The starting design was a nanobody (VHH) of 117 residues, modelled against a YceI-like lipid/polyisoprenoid-binding protein from Pseudomonadota. Structures and binding outcomes alike came from computation, and none was checked by experiment. Both chains are numbered sequentially, without an antibody numbering scheme.

Target: MSTLFPRPFLTLVGLTFVLSTAQAAPAFSAVEQGNYAVDPNHTQMVFSVLHLGFTNYTGFFSNASGTLALDPAQPAESRLSVSIPVGSILTPSTKLTEELKTSEWFDVAHYPKAEFVSSKITQTGTDTADIEGQFTLHGITQPLTLHARFIGAGQNPMNKTYTVGFQATGELKRSAYGIKTYVPMVADKVELSIAGAFEKAK

Starting binder: DVQLVESGGGVVQPGGSLRLSCVASGYSVSNLIMGWYRQAPGKEREKVAHIFFNGQTDYADSAKGRFTISRDESKNTVYLQMNSLRPEDTAAYYCRATLDSEFEHYWGQGTLVTVSS

The predicted pose of the binder on its target:
């Protein structure tokens, strides 16, 4: 009397992992040529200054306005003009923020705007360029070079406006603009990190 | 809370010298950024000199080579030695103490310097 024990067969349910690939940002060469306006809500300029030799102190400016005439096929033909309300300054300290607006520092009452106007744009790589220009701060104009990188472009899903984005770095000496208070204990060199968003004009 | 009392102002001829004093209370001057400012009639208050907690100094361009800021920690006092005085140095001179790395300022009442022939 033999009883066959049925063998349970294991049904292996294959778990298929779908790997989602991130869509690559468009190439800079595919960016739309045209006239753009600064997007003040997504453009900011971060500054950093070495404080007493120990730490970098950071603040930022906002509410920039301006124009970009952009030619992706001939980047050297592009033109940038930006205006920055100096009173937009913020730091982690409310007291320092108010101090920086005074006549000892930025003197916002007399010099309410900083301005950058490009003079020469040189492509340095596929997505990178040097933007030479004239920077006016505290009533004084000096040459300034920004090192820009293209980040991305496309239709903004929130407002359907074609938008282009860049990141840039630069540096300056604040004493060259007459902002000398506490130099060199609060460093003369100011490092800039800029996020620039531009909306295509109608 | 920092209190500052200036002294040493007066009338002096062109080319003369004065030493201003600022006695601080409430904090040690070695723990403050101390400074001298001045205000001529009808003009904005302007920087003259600072001395930092580490003894490093800075000067306005108009003061370099003629004025010296110093301190005496034992007397809790900051000085401004003013040499080769000119009529354009005529002003009320104010001591300033800065606490918390330049974010909080305390002022003295001022001392008058008049440079005239």
């Amino acid at each position: 009397m033999s009883t066959l024990f049925p063998r349970p067969f294991l049904t292996l349910v294959g778990l298929t992992f779908v790997l989602s690939t991130a869509q690559a940002a468009p190439a800079f060469s595919a960016v739309e040529q045209g006239n753009y306006a600064v997007d003040p809500n997504h453009t900011q300029m971060v500054f950093s200054v070495l404080h007493l030799g120990f730490t970098n102190y950071t603040g930022f400016f906002s509410n920039a306005s301006g124009t970009l005439a952009l030619d992706p096929a001939q980047p050297a033909e592009s033109r940038l003009s930006v205006s920055i309300p100096v009173g937009s300054i913020l730091t982690p300290s409310t007291k320092l923020t108010e101090e920086l607006k005074t006549s000892e520092w930025f003197d916002v009452a007399h010099y309410p705007k900083a301005e950058f106007v490009s003079s020469k744009i040189t492509q340095t790589g596929t997505d990178t360029a040097d933007i030479e220009g004239q920077f006016t701060l505290h009533g004084i104009t000096q040459p300034l070079t920004l090192h820009a990188r293209f980040i991305g472009a496309g239709q903004n899903p929130m407002n359907k406006t074609y938008t282009v984005g860049f990141q840039a770095t630069g540096e300056l000496k604040r004493s060259a603009y007459g902002i000398k208070t506490y130099v060199p204990m609060v460093a003369d060199k100011v490092e800039l990190s800029i996020a620039g968003a531009f909306e295509k004009a109608k | 809370d920092v209190q500052l009392v200036e002294s040493g102002g007066g009338v002096v001829q062109p080319g003369g010298s004065l030493r201003l004093s600022c006695v601080a209370s409430g904090y040690s001057v070695s723990n403050l950024i101390m400074g001298w400012y001045r205000q001529a009639p009808g003009k904005e208050r302007e920087k003259v000199a600072h001395i930092f907690f580490n003894g490093q100094t800075d000067y306005a361009d108009s003061a370099k080579g003629r004025f010296t800021i110093s301190r005496d920690e034992s007397k809790n006092t900051v000085y401004l030695q003013m040499n080769s005085l000119r009529p354009e140095d005529t002003a009320a001179y104010y001591c300033r103490a800065t606490l918390d790395s330049e974010f909080e300022h305390y002022w003295g009442q001022g001392t008058l310097v008049t440079v005239s022939s």

The binder gathered around target Y182, a loop residue contacted by I33 in CDR1, H50 and F52 in CDR2, and R96 and E102 in CDR3. Binder F52 and Q56 lay against target M185, while the rest of CDR3 reached target S93, K95, L96 and E99. Salt bridges joined binder R96, D61 and E104 to target E104, K180 and K95, respectively. This design was the first baseline, and a mutant replaced the baseline only if predicted to bind better.

In simulations of the complex, F103W bound about as favorably as the baseline. The CDR3 phenylalanine had rested on target S93 and L96, whereas tryptophan kept only L96. The site seemed to tolerate a larger ring without rewarding it.

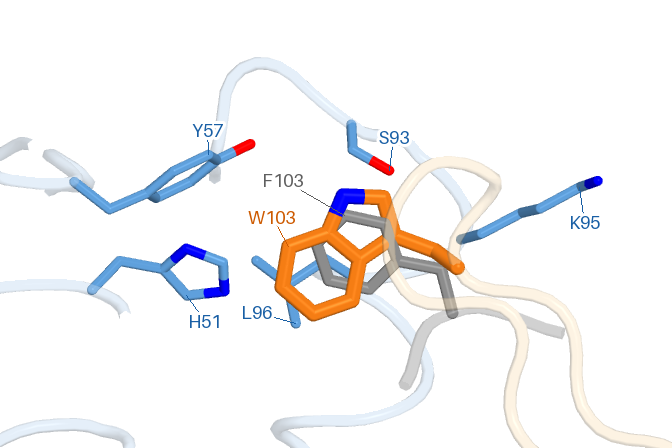
F103W near target S93, K95 and L96, with the old side chain gray, the new one orange and target residues blue. Only one of the repeated predictions is pictured each time, with dashes for its possible hydrogen bonds; the text counts only contacts that most of the models share.

Applied to the baseline, R96H was predicted to disfavor binding. Arginine in CDR3 had formed both a salt bridge with target E104 and a hydrogen bond to target Y182, and the mutant could not be docked reliably. Histidine is shorter and mostly uncharged, so it probably could not do both jobs.

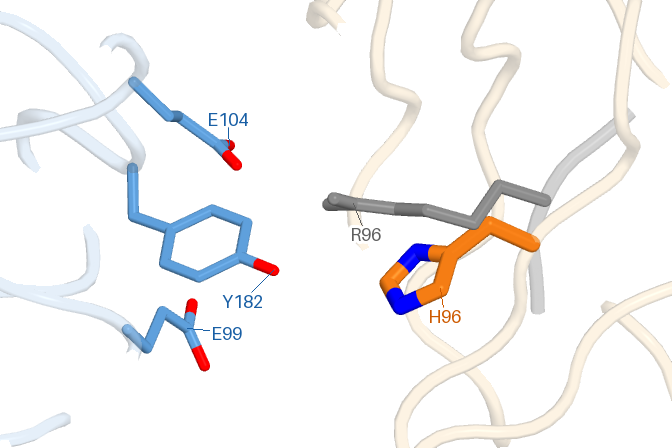
R96H with target E99, E104 and Y182.

The pair Q56R and S101N placed below the baseline in predicted binding. Q56 in CDR2 had leaned on target M185, while S101 in CDR3 had no lasting partner. The mutant's placement was uncertain. A charge beside methionine may have been unwelcome, but the two mutations were not separated.

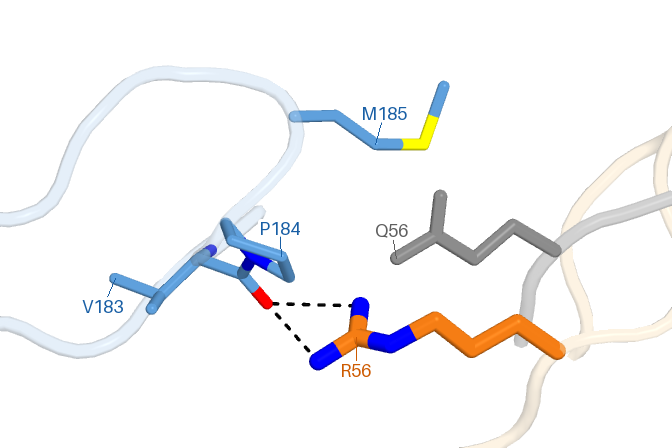
Q56R beside target V183, P184 and M185.

Q56M appeared beneficial to modelled binding and was carried forward. Methionine kept glutamine's contact with target M185 and added P184. Trading a polar amide for a flexible, nonpolar chain of similar length plausibly suited this hydrophobic stretch of loop.

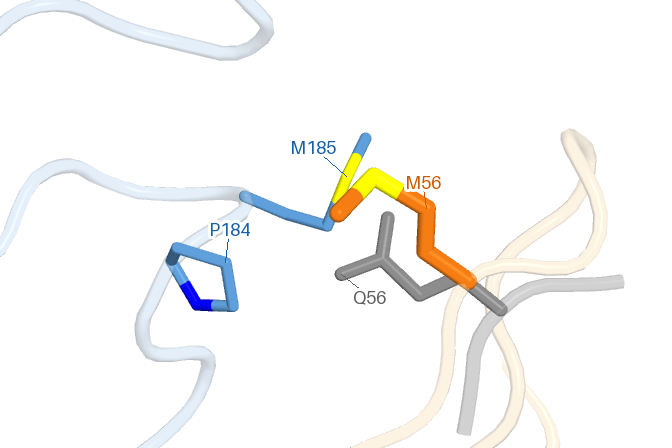
Q56M beside target P184 and M185.

With E102F and F103Y in CDR3, predicted affinity rose, and this mutant became the baseline. E102 had only grazed target K95 in the preceding model, but phenylalanine nestled against target H51, L52, Y182, M185 and V186. Y103 retained target S93 and L96, added K95 and hydrogen-bonded to S93. Binder D58 lost a hydrogen bond to the backbone of target Y182, and binder E104 lost its salt bridge with target K95. The new packing apparently outweighed those losses, though neither mutation could be credited alone.

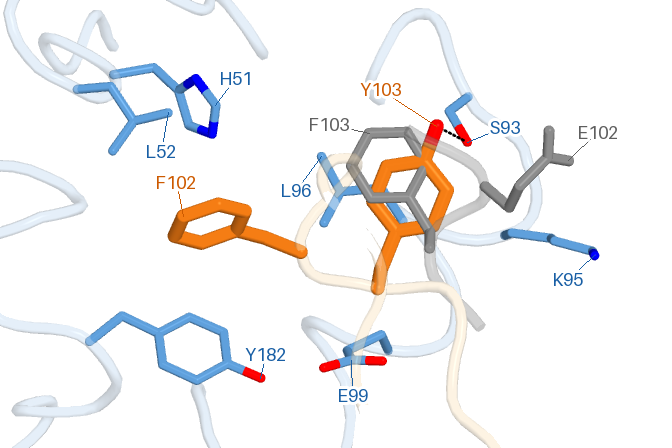
E102F and F103Y among target H51, L52, S93, K95, L96 and Y182.

The mutant carrying D58Y and T98Y was predicted to be a much weaker binder. D58 in CDR2 had just brushed target V183, and T98 in CDR3 target Y182. No dependable complex emerged, perhaps because there was too little room for one or both bulky rings.

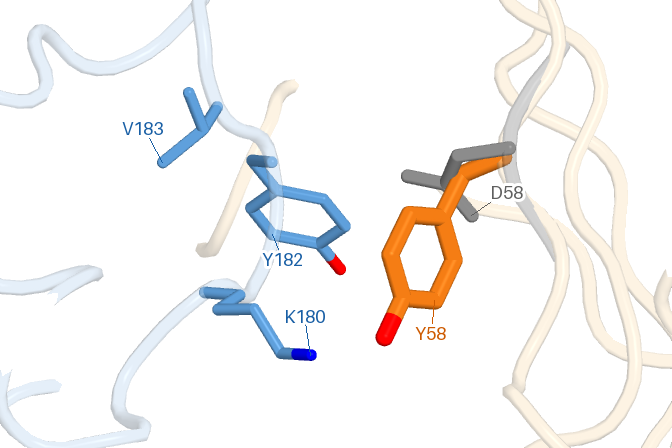
D58Y, laid onto the earlier design's pose, near target K180, Y182 and V183.

In simulations, the H50Y, D100F and E104D mutant bound about as well as the baseline. Y50 stayed against target Y182 and added a hydrogen bond to target E104. F100, like the aspartate before it, hardly reached target H51. Binder D104 restored the salt bridge with target K95, and Y103 picked up target E99. The contacts did not explain why these additions brought no gain.

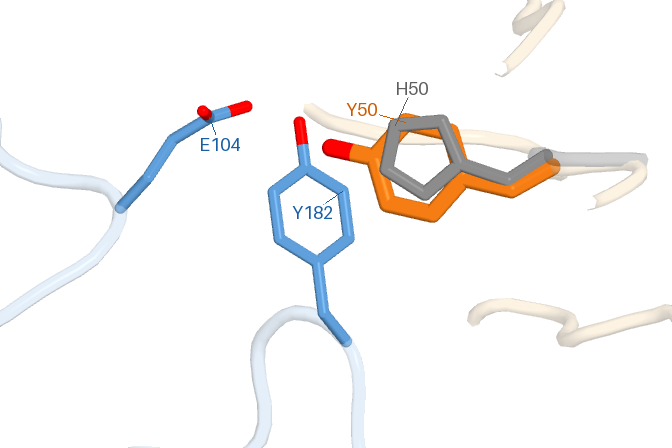
H50Y with target E104 and Y182.

Together, F53L and Y103I strongly disfavored binding in the prediction. F53 in CDR2 had covered target L52 and M185, and Y103 had spanned target S93, K95 and L96. The mutant found no convincing pose. Isoleucine lacks tyrosine's flat face and hydroxyl, a possible cause that could not be disentangled from F53L.

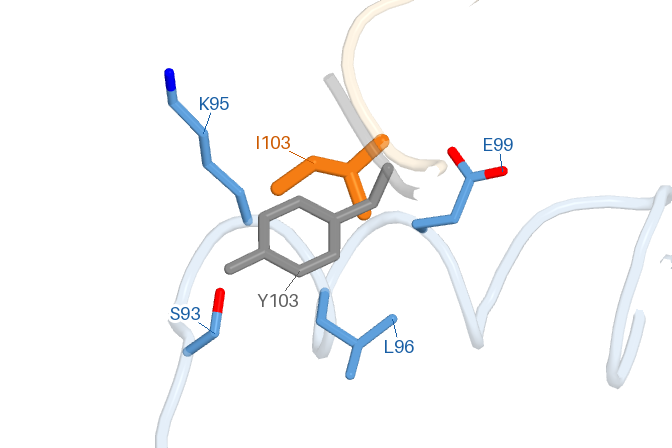
Y103I near target S93, K95, L96 and E99.

F52Y, D100Q and F102L put predicted binding below the baseline. Y52 kept target Y182 and M185, while Q100 gave up a marginal touch on target H51. L102 held target H51 and Y182 but let go of L52, M185 and V186, and framework Y37 no longer packed against target E104. The smaller side chain at 102 was the likeliest, though unproven, cause.

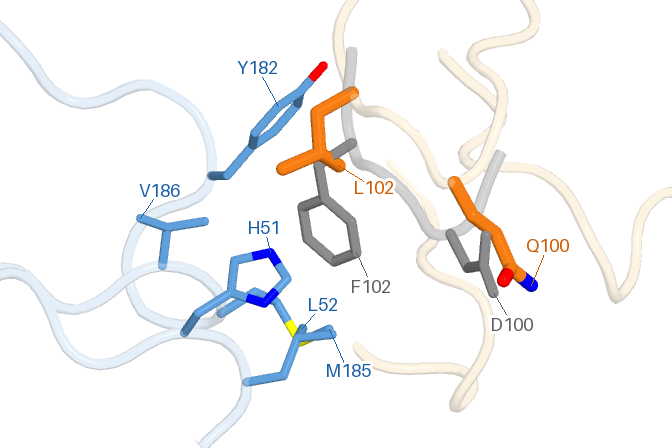
F102L and D100Q with target H51, L52, Y182, M185 and V186.

H50Y on its own appeared inconsequential for computed binding, and the baseline stayed. Tyrosine preserved histidine's packing on target Y182 and hydrogen-bonded to that residue's backbone, while binder Y103 gained target E99. Once more, extra contacts did not amount to an advantage.

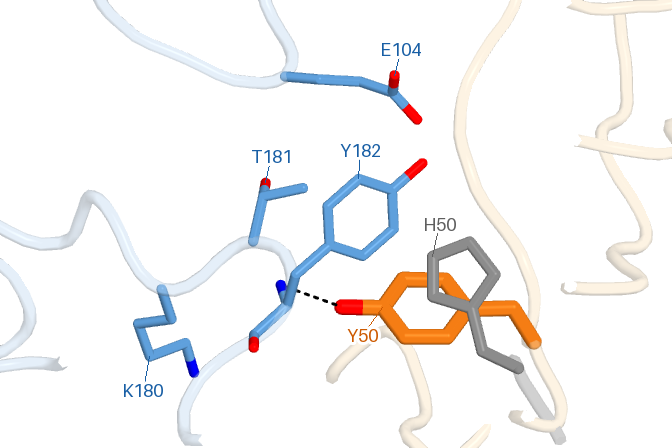
H50Y near target E104, K180, T181 and Y182.

With I33L, F53L and R96K, predicted affinity fell sharply. The original residues had engaged target Y182 (I33), L52 and M185 (F53), and E104 and Y182 (R96). The model could not settle on a pose. Lysine keeps the charge but lacks arginine's broad hydrogen-bonding group, which may have mattered, as may either leucine.

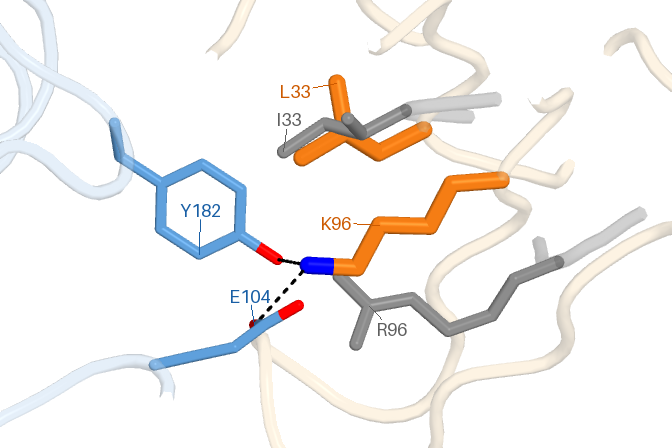
R96K and I33L with target E104 and Y182.

The D100R and F102H mutant was a far weaker binder by prediction. D100 had sat at the fringe, near target H51, while F102 had filled the largely nonpolar patch around target L52, M185 and V186. No trustworthy complex was obtained. A polar ring probably suited that patch poorly, although the charge reversal at 100 could have contributed.

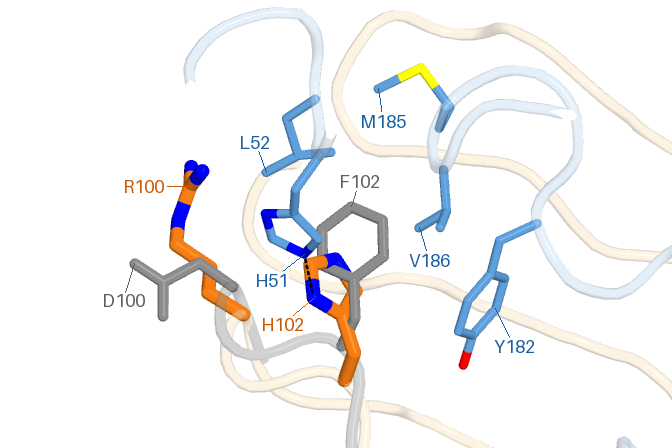
F102H and D100R near target H51, L52, Y182, M185 and V186.

Simulated binding was far less favorable with F52W, R96K and Y103L, and the pose was unresolved. The mutations enlarged the ring against target Y182 and M185, replaced the arginine linking target E104 and Y182, and removed the ring on target S93, K95 and L96. Any of the three could have been responsible.

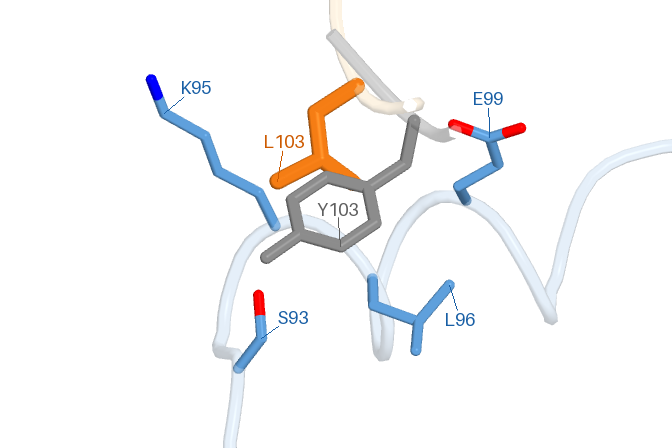
Y103L near target S93, K95, L96 and E99.

Applied to CDR2, H50Y, F52M and F53P greatly favored predicted binding and were carried forward. Y50 again packed on target Y182 and bonded to its backbone. M52 kept target Y182 and M185, and P53 kept M185 but not L52. Binder D58 gained a salt bridge with target K180, while M56 lost target M185. Since H50Y alone had been neutral, the gain presumably required one or both of its companions. Proline may have stiffened the loop and methionine eased its fit, but the contacts hardly accounted for so large a change.

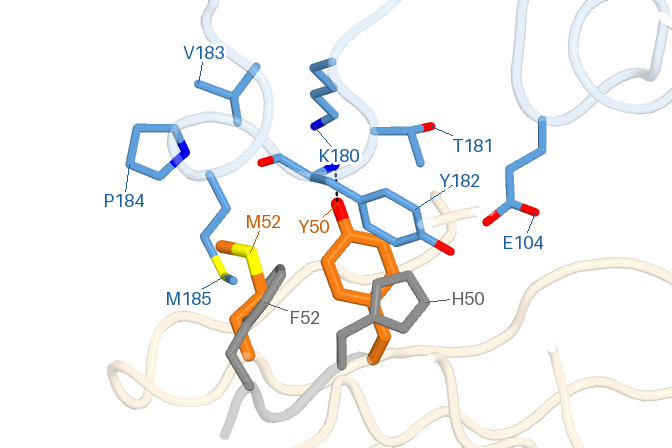
F52M and H50Y with target E104 and the loop from K180 to M185.

D100L, F102H and Y103W ranked below the baseline in predicted binding. H102 held none of phenylalanine's contacts. L100, where aspartate had only skimmed target L52, took over target L52, Y182, M185 and V186. W103 kept target L96 but traded S93 and K95 for H51 and V186, and binder T98 met target Y182. Neighbors thus covered the vacated patch, apparently without making up for F102.

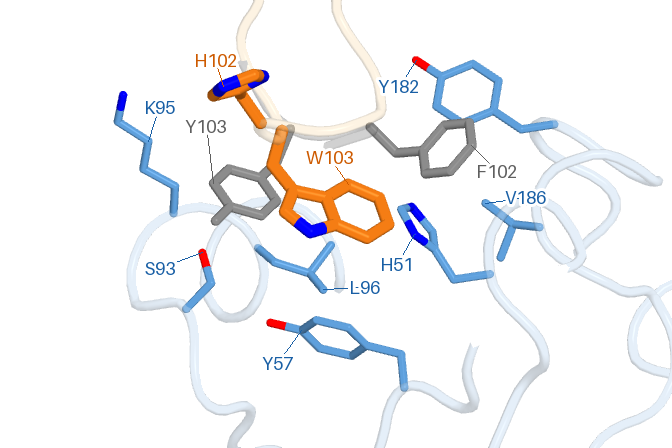
Y103W and F102H among target H51, S93, K95, L96, Y182 and V186.

The best design overall carried H50Y, F52M, F53P, Q56M, E102F and F103Y. It had a confidently modelled interface and was predicted to bind far better than the start.

Final binder: DVQLVESGGGVVQPGGSLRLSCVASGYSVSNLIMGWYRQAPGKEREKVAYIMPNGMTDYADSAKGRFTISRDESKNTVYLQMNSLRPEDTAAYYCRATLDSFYEHYWGQGTLVTVSS

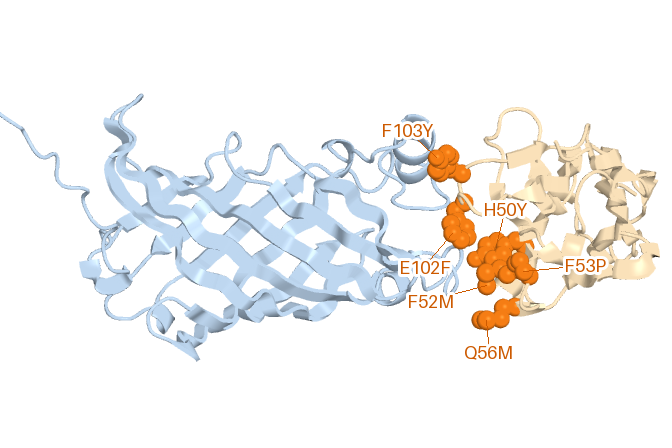
The final complex, with the target pale blue, the binder pale orange and side chains that differ from the start as orange spheres.

The predictions favored a binder that enclosed target Y182 with I33, Y50, M52, R96 and F102, and met target P184 and M185 with nonpolar side chains, namely M56, M52 and P53. Phenylalanine was preferred at 102, spanning the patch from target H51 and L52 to V186. Position 103 suited an aromatic ring over target L96, and 96 suited arginine paired with target E104. Polar links from binder Y37, D58 and H105 to target E104, K180 and E99, respectively, completed the interface.

The predictions argued against histidine at 96 and, less firmly because they came only in combinations, against lysine at 96, leucine or histidine at 102, aliphatic residues at 103, leucine at 53, arginine at 56, and tyrosines at 58 and 98. Added hydrogen bonds or salt bridges did not by themselves ensure better predicted binding.